Editing an antibody against rhamnose mutarotase

The surface this antibody covers is mostly helical. It runs along a helix, through a short loop and into another helix, with a few more helical residues joining from later in the chain. Acidic side chains sit here among leucines, a tryptophan and a proline. The target is a eukaryotic rhamnose mutarotase, and the binder is an antibody Fv, a pair of heavy and light variable domains. All structures and effects described here come from computation, and none from experiment.

Target sequence: MAPKRVCQIIRIKPDRLDEYVHLHANAWPGVLETLEQAHFKNYTIHHYAENNLLIAHFTYVGDDWEGDCQKIAENEETRRWWALTDGMQESLVEGATGSGGEKGWWVDLPEVFHFEGSR

Starting design: VH: EVQLVESGGGLVQPGGSLRLSCAASGFTFSVSYIHWVRQAPGKGLEWVASIWPSLEDTSYADSVKGRFTISADTSKNTAYLQMNSLRAEDTAVYYCARQLEYDRDHLPHGALGYWGQGTLVTVSS VL: DIQMTQSPSSLSASVGDRVTITCRASQSIRNALAWYQQKPGSAPSLLIYSASNLQSGVPSRFSGSRSGTDFTLTISSLQPEDFATYYCQQGYTGPELTFGQGTKVEIK

Binder residues carry H: for the heavy chain or L: for the light chain, and target residues have no prefix. Numbering is sequential along each chain and follows no antibody scheme. Each variant makes one edit to the current lead, which at first is the starting design.

Following H:H109F, the complex shows improved predicted binding. This position lies in CDR-H3, the third binding loop of the heavy chain, where histidine rests against the target's Pro29. Phenylalanine keeps that contact with a ring that has no polar nitrogens. Proline's hydrocarbon ring is a good partner for an aromatic face, so the gain probably comes from a better match at an existing contact. The edit is carried forward, and this variant becomes the current lead.

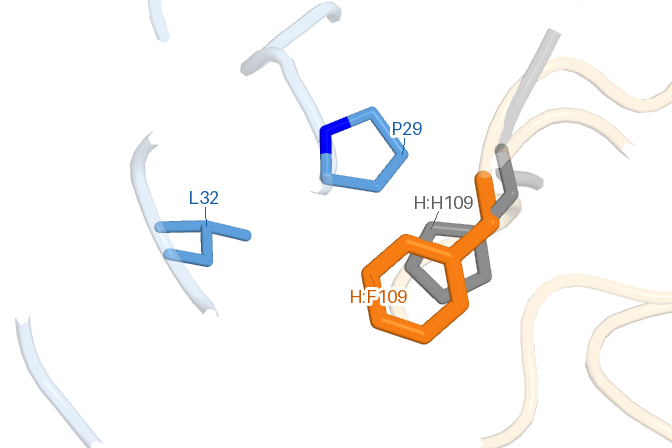
H:H109F beside Pro29 and Leu32, with the old side chain in gray, the new one in orange and target residues in blue. In every panel, a dashed line is a polar contact in that particular model; some don't hold up in repeat predictions, and the text doesn't count them.

With H:V31L, the complex is expected to stay about as strong as before. The valine, in CDR-H1, lies against Glu19 and His22, and the longer leucine also reaches Asp18. That added neighbor is charged and offers a greasy side chain little, which may be why the extra reach goes unrewarded. The current lead keeps its valine.

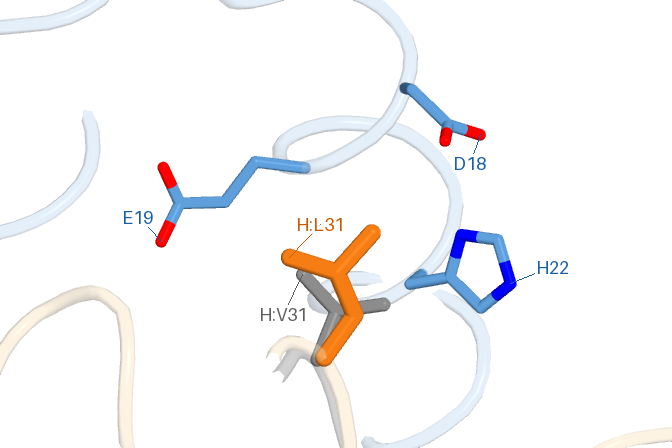
H:V31L with the target's Asp18, Glu19 and His22.

The H:T58I change seems to do nothing to predicted binding. Threonine at this CDR-H2 position only grazes Arg80, and isoleucine does the same. Trading a hydroxyl for hydrocarbon apparently matters little so far out on the rim, and the edit is not kept.

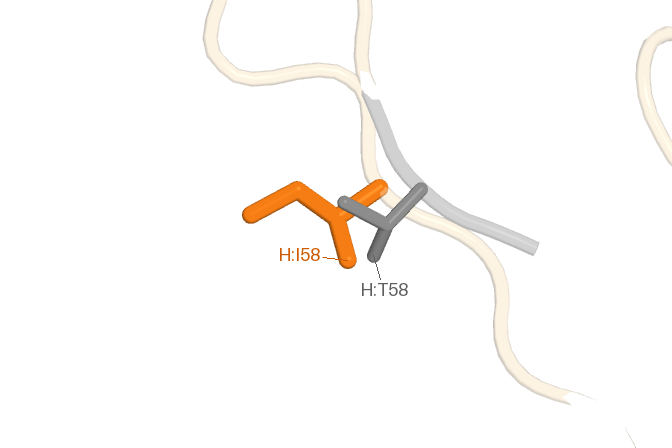
H:T58I, with no target residue near enough to be drawn.

After L:A32K, the binder is predicted to hold the target more loosely than the current lead does. The alanine, in CDR-L1, sits against Pro29. The lysine variant yields no reliable docked structure, so its contacts are unknown. A long, charged side chain is plausibly a poor fit where a methyl group meets a nonpolar ring. Alanine stays.

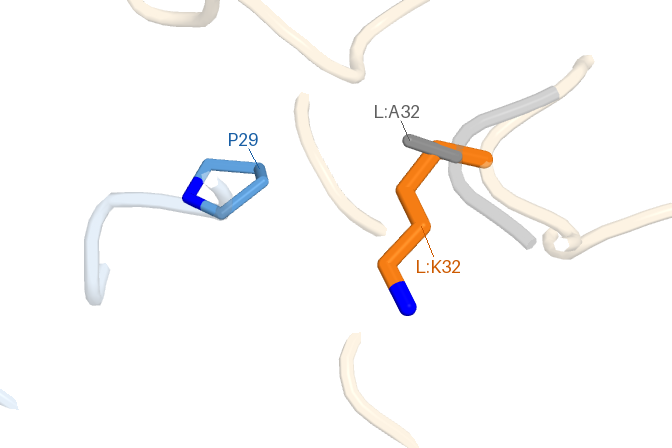
L:A32K next to the target's Pro29.

For H:S59P, the computed call is weakened binding relative to the current lead. This CDR-H2 serine only brushes Arg80, and the proline variant cannot be placed on the target with confidence. So slight a contact does not explain the loss. Proline removes a backbone hydrogen-bond donor and restricts the chain, so it may disturb the shape of CDR-H2. The edit is dropped.

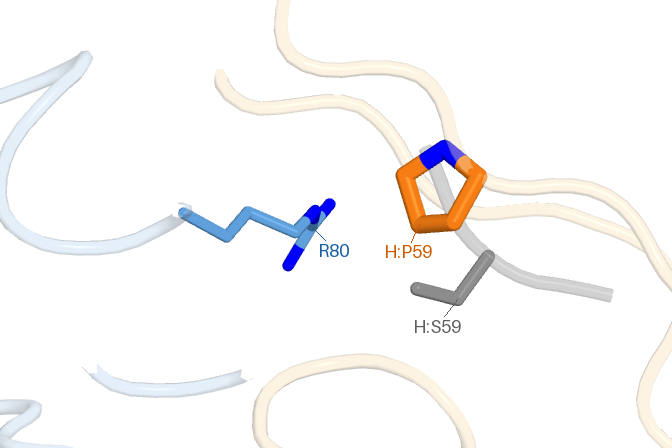
H:S59P and the target's Arg80.

The predicted outcome of H:Y33W is a large loss of binding. In CDR-H1, the tyrosine lies against Asn26 and Trp28 and makes a hydrogen bond to Trp28. The model finds no dependable arrangement for the tryptophan variant. Tryptophan is still aromatic, but it is wider and has no hydroxyl, so it probably cannot reproduce this combination of packing and polar contact. Tyrosine remains.

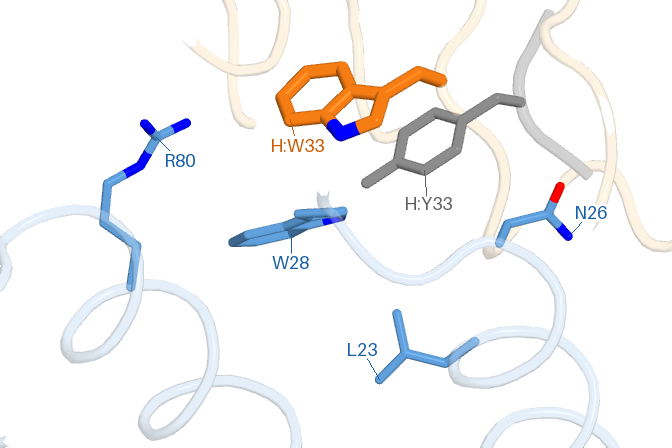
H:Y33W among Leu23, Asn26, Trp28 and Arg80 of the target.

Following L:G94D, modelled binding is severely impaired. The glycine sits in CDR-L3 and hydrogen-bonds to Glu77 through its backbone. How the aspartate variant would dock is uncertain. The edit puts a side chain where there was none and brings negative charge close to an acidic residue, so crowding and repulsion are both reasonable suspects. It is set aside.

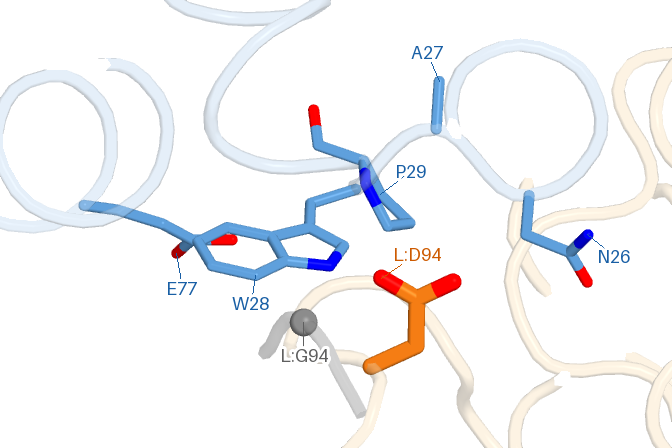
L:G94D overlaid on the earlier design's pose, with Asn26, Ala27, Trp28, Pro29 and Glu77.

Owing to H:L55F, the complex weakens sharply in the prediction. This CDR-H2 leucine nestles against Glu19, Leu84 and Met88, a partly hydrophobic patch. Phenylalanine is also hydrophobic, yet the variant has no trustworthy bound structure. Shape is the likely difficulty, since a rigid, flat ring may not fit where a smaller branched chain does. The current lead retains leucine.

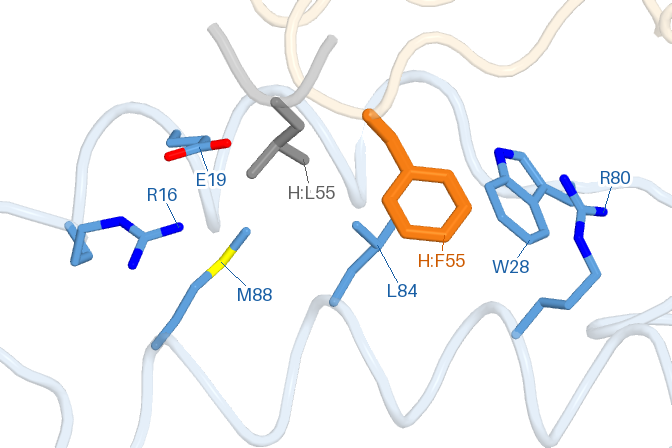
H:L55F with Arg16, Glu19, Trp28, Arg80, Leu84 and Met88.

The L:G94E change seems to hurt predicted binding badly. It replaces the same glycine whose backbone bonds to Glu77, and again no convincing complex emerges. Glutamate is longer and more flexible than aspartate but fares no better. With only acidic replacements tried, charge cannot be separated from a need for glycine's small size or backbone freedom. Glycine stays.

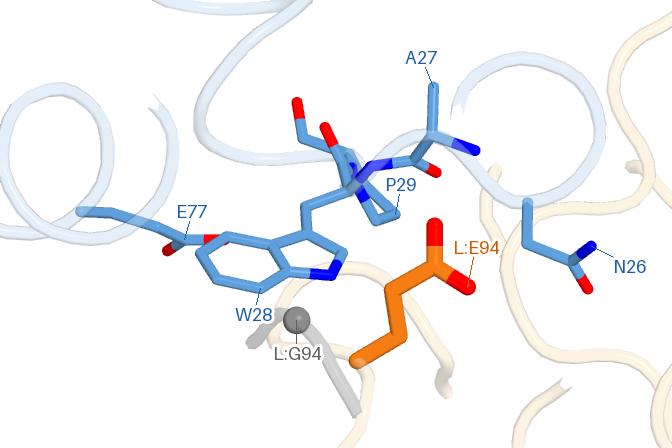
L:G94E overlaid on the earlier design's pose, with Asn26, Ala27, Trp28, Pro29 and Glu77.

After H:Y33I, the binder is expected to grip far more loosely than the current lead. Isoleucine has neither the ring that tyrosine lays against Asn26 and Trp28 nor a side-chain group able to hydrogen-bond, and the variant's placement is unresolved. Since a larger aromatic and a smaller aliphatic both lose heavily, the site appears to need tyrosine's particular shape and polarity. This edit is also discarded.

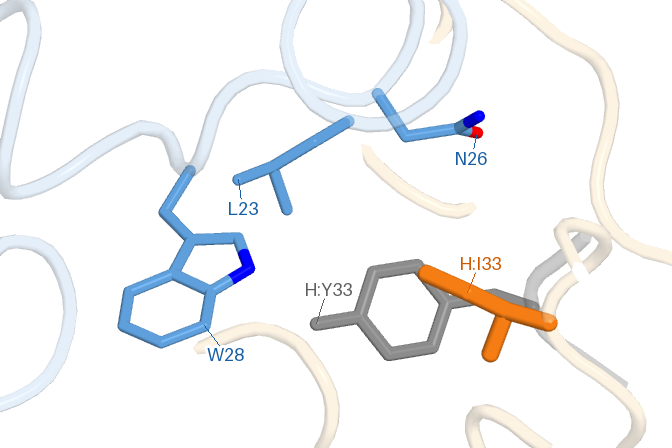
H:Y33I with the target's Leu23, Asn26 and Trp28.

For H:L100Y, the prediction is weaker binding than the current lead's. The leucine, in CDR-H3, makes only glancing contact with Ala25 and Asn26, and the tyrosine variant gives no credible docking. Those contacts do not account for the drop. One possibility is that the bulkier ring unsettles its neighbors H:Gln99 and H:Glu101, which both hydrogen-bond to Asn26 in the starting design. Leucine is kept.

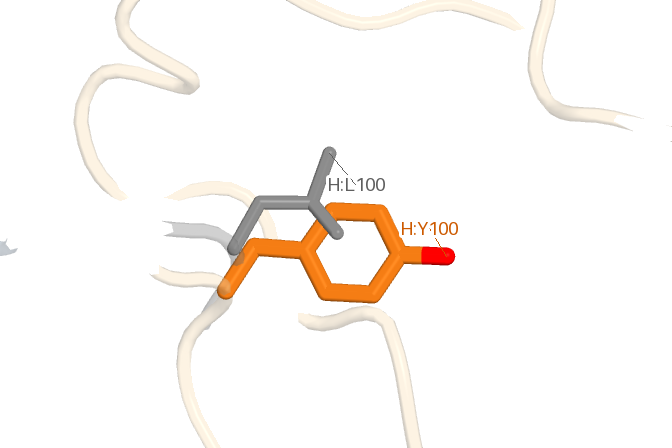
H:L100Y, with no target residue within drawing range.

The computed outcome of H:W52R is a steep loss of binding. In CDR-H2, the tryptophan packs against His22, Leu23 and Asn26 and donates a hydrogen bond to Glu19. Arginine could in principle pair with that glutamate, but the variant settles into no reliable position. A flexible, charged side chain is probably a poor substitute for an aromatic ring against His22 and Leu23. The current lead is unchanged.

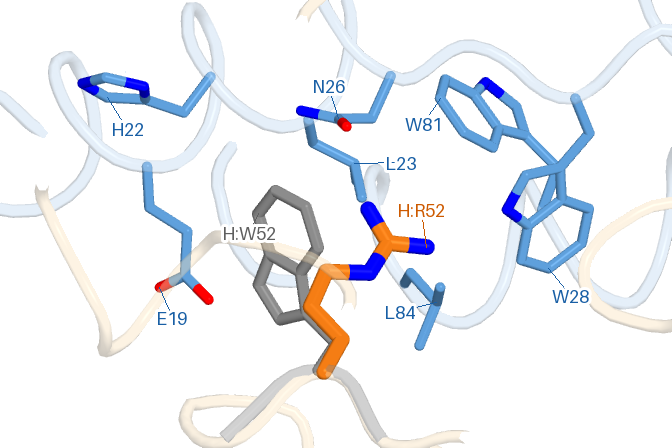
H:W52R overlaid on the earlier design's pose, with Glu19, His22, Leu23, Asn26, Trp28, Trp81 and Leu84.

Following L:Y92A, predicted binding is essentially unchanged. This CDR-L3 tyrosine leans on Glu33 and shares a backbone-to-backbone hydrogen bond with Gly30. Alanine makes neither contact and only skims Pro29 and Gly30. These interactions apparently contribute little overall, a reminder that a visible contact need not be an important one. With nothing gained, tyrosine stays.

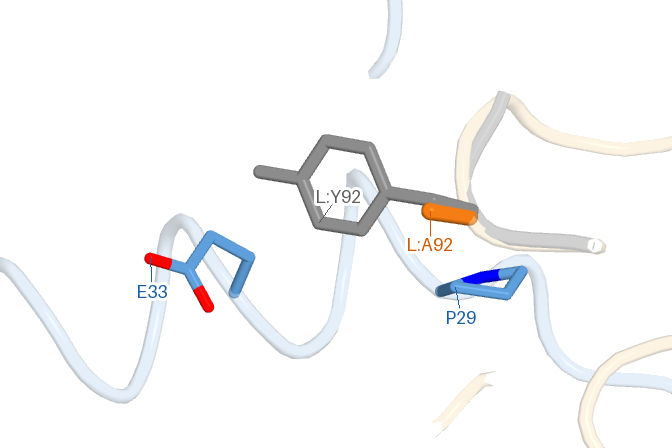
L:Y92A near the target's Pro29 and Glu33.

Owing to H:W52F, the modelled complex strengthens greatly. Phenylalanine gives up tryptophan's hydrogen bond to Glu19 and its contact with Asn26, but still packs against His22 and Leu23. Nearby, H:Leu55 now reaches Leu23 as well. The smaller ring may let the loop sit more snugly on the helix. Together with the arginine result, this suggests that a compact nonpolar ring matters more here than a polar link to Glu19. The edit is carried forward.

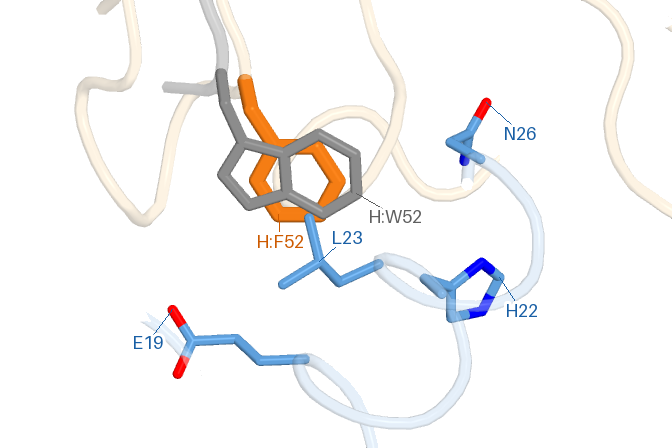
H:W52F with Glu19, His22, Leu23 and Asn26.

The best design overall combines H:H109F and H:W52F. Its predicted binding is far better than that of the starting design, though its modelled interface is only moderately confident.

Final design: VH: EVQLVESGGGLVQPGGSLRLSCAASGFTFSVSYIHWVRQAPGKGLEWVASIFPSLEDTSYADSVKGRFTISADTSKNTAYLQMNSLRAEDTAVYYCARQLEYDRDHLPFGALGYWGQGTLVTVSS VL: DIQMTQSPSSLSASVGDRVTITCRASQSIRNALAWYQQKPGSAPSLLIYSASNLQSGVPSRFSGSRSGTDFTLTISSLQPEDFATYYCQQGYTGPELTFGQGTKVEIK

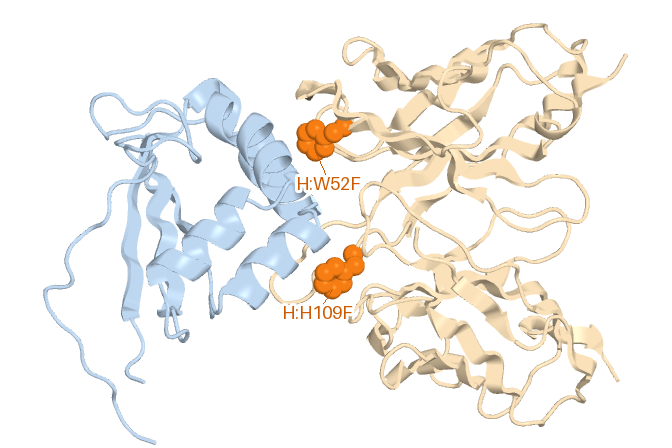
The whole final complex, with the target in pale blue, the binder in pale orange and side chains that differ from the start as orange spheres.

For this target, the predictions favor well-fitted nonpolar side chains at two places: H:Phe52 and H:Leu55 around Leu23, and H:Phe109 against Pro29. They also favor tyrosine at H:33, packing on Asn26 and hydrogen-bonding to Trp28. The final model adds hydrogen bonds from H:Ser54 to Glu19 and from H:Gln99 and H:Glu101 to Asn26, plus salt bridges from L:Arg30 to Glu33 and Glu36, although no variant tests these.

The predictions argue against bulkier rings at H:33, H:55 and H:100, isoleucine at H:33, and proline at H:59. They also disfavor positive charge at H:52 or L:32 and acidic replacements for L:Gly94. H:31, H:58 and L:92 tolerate the edits tried but gain nothing from them.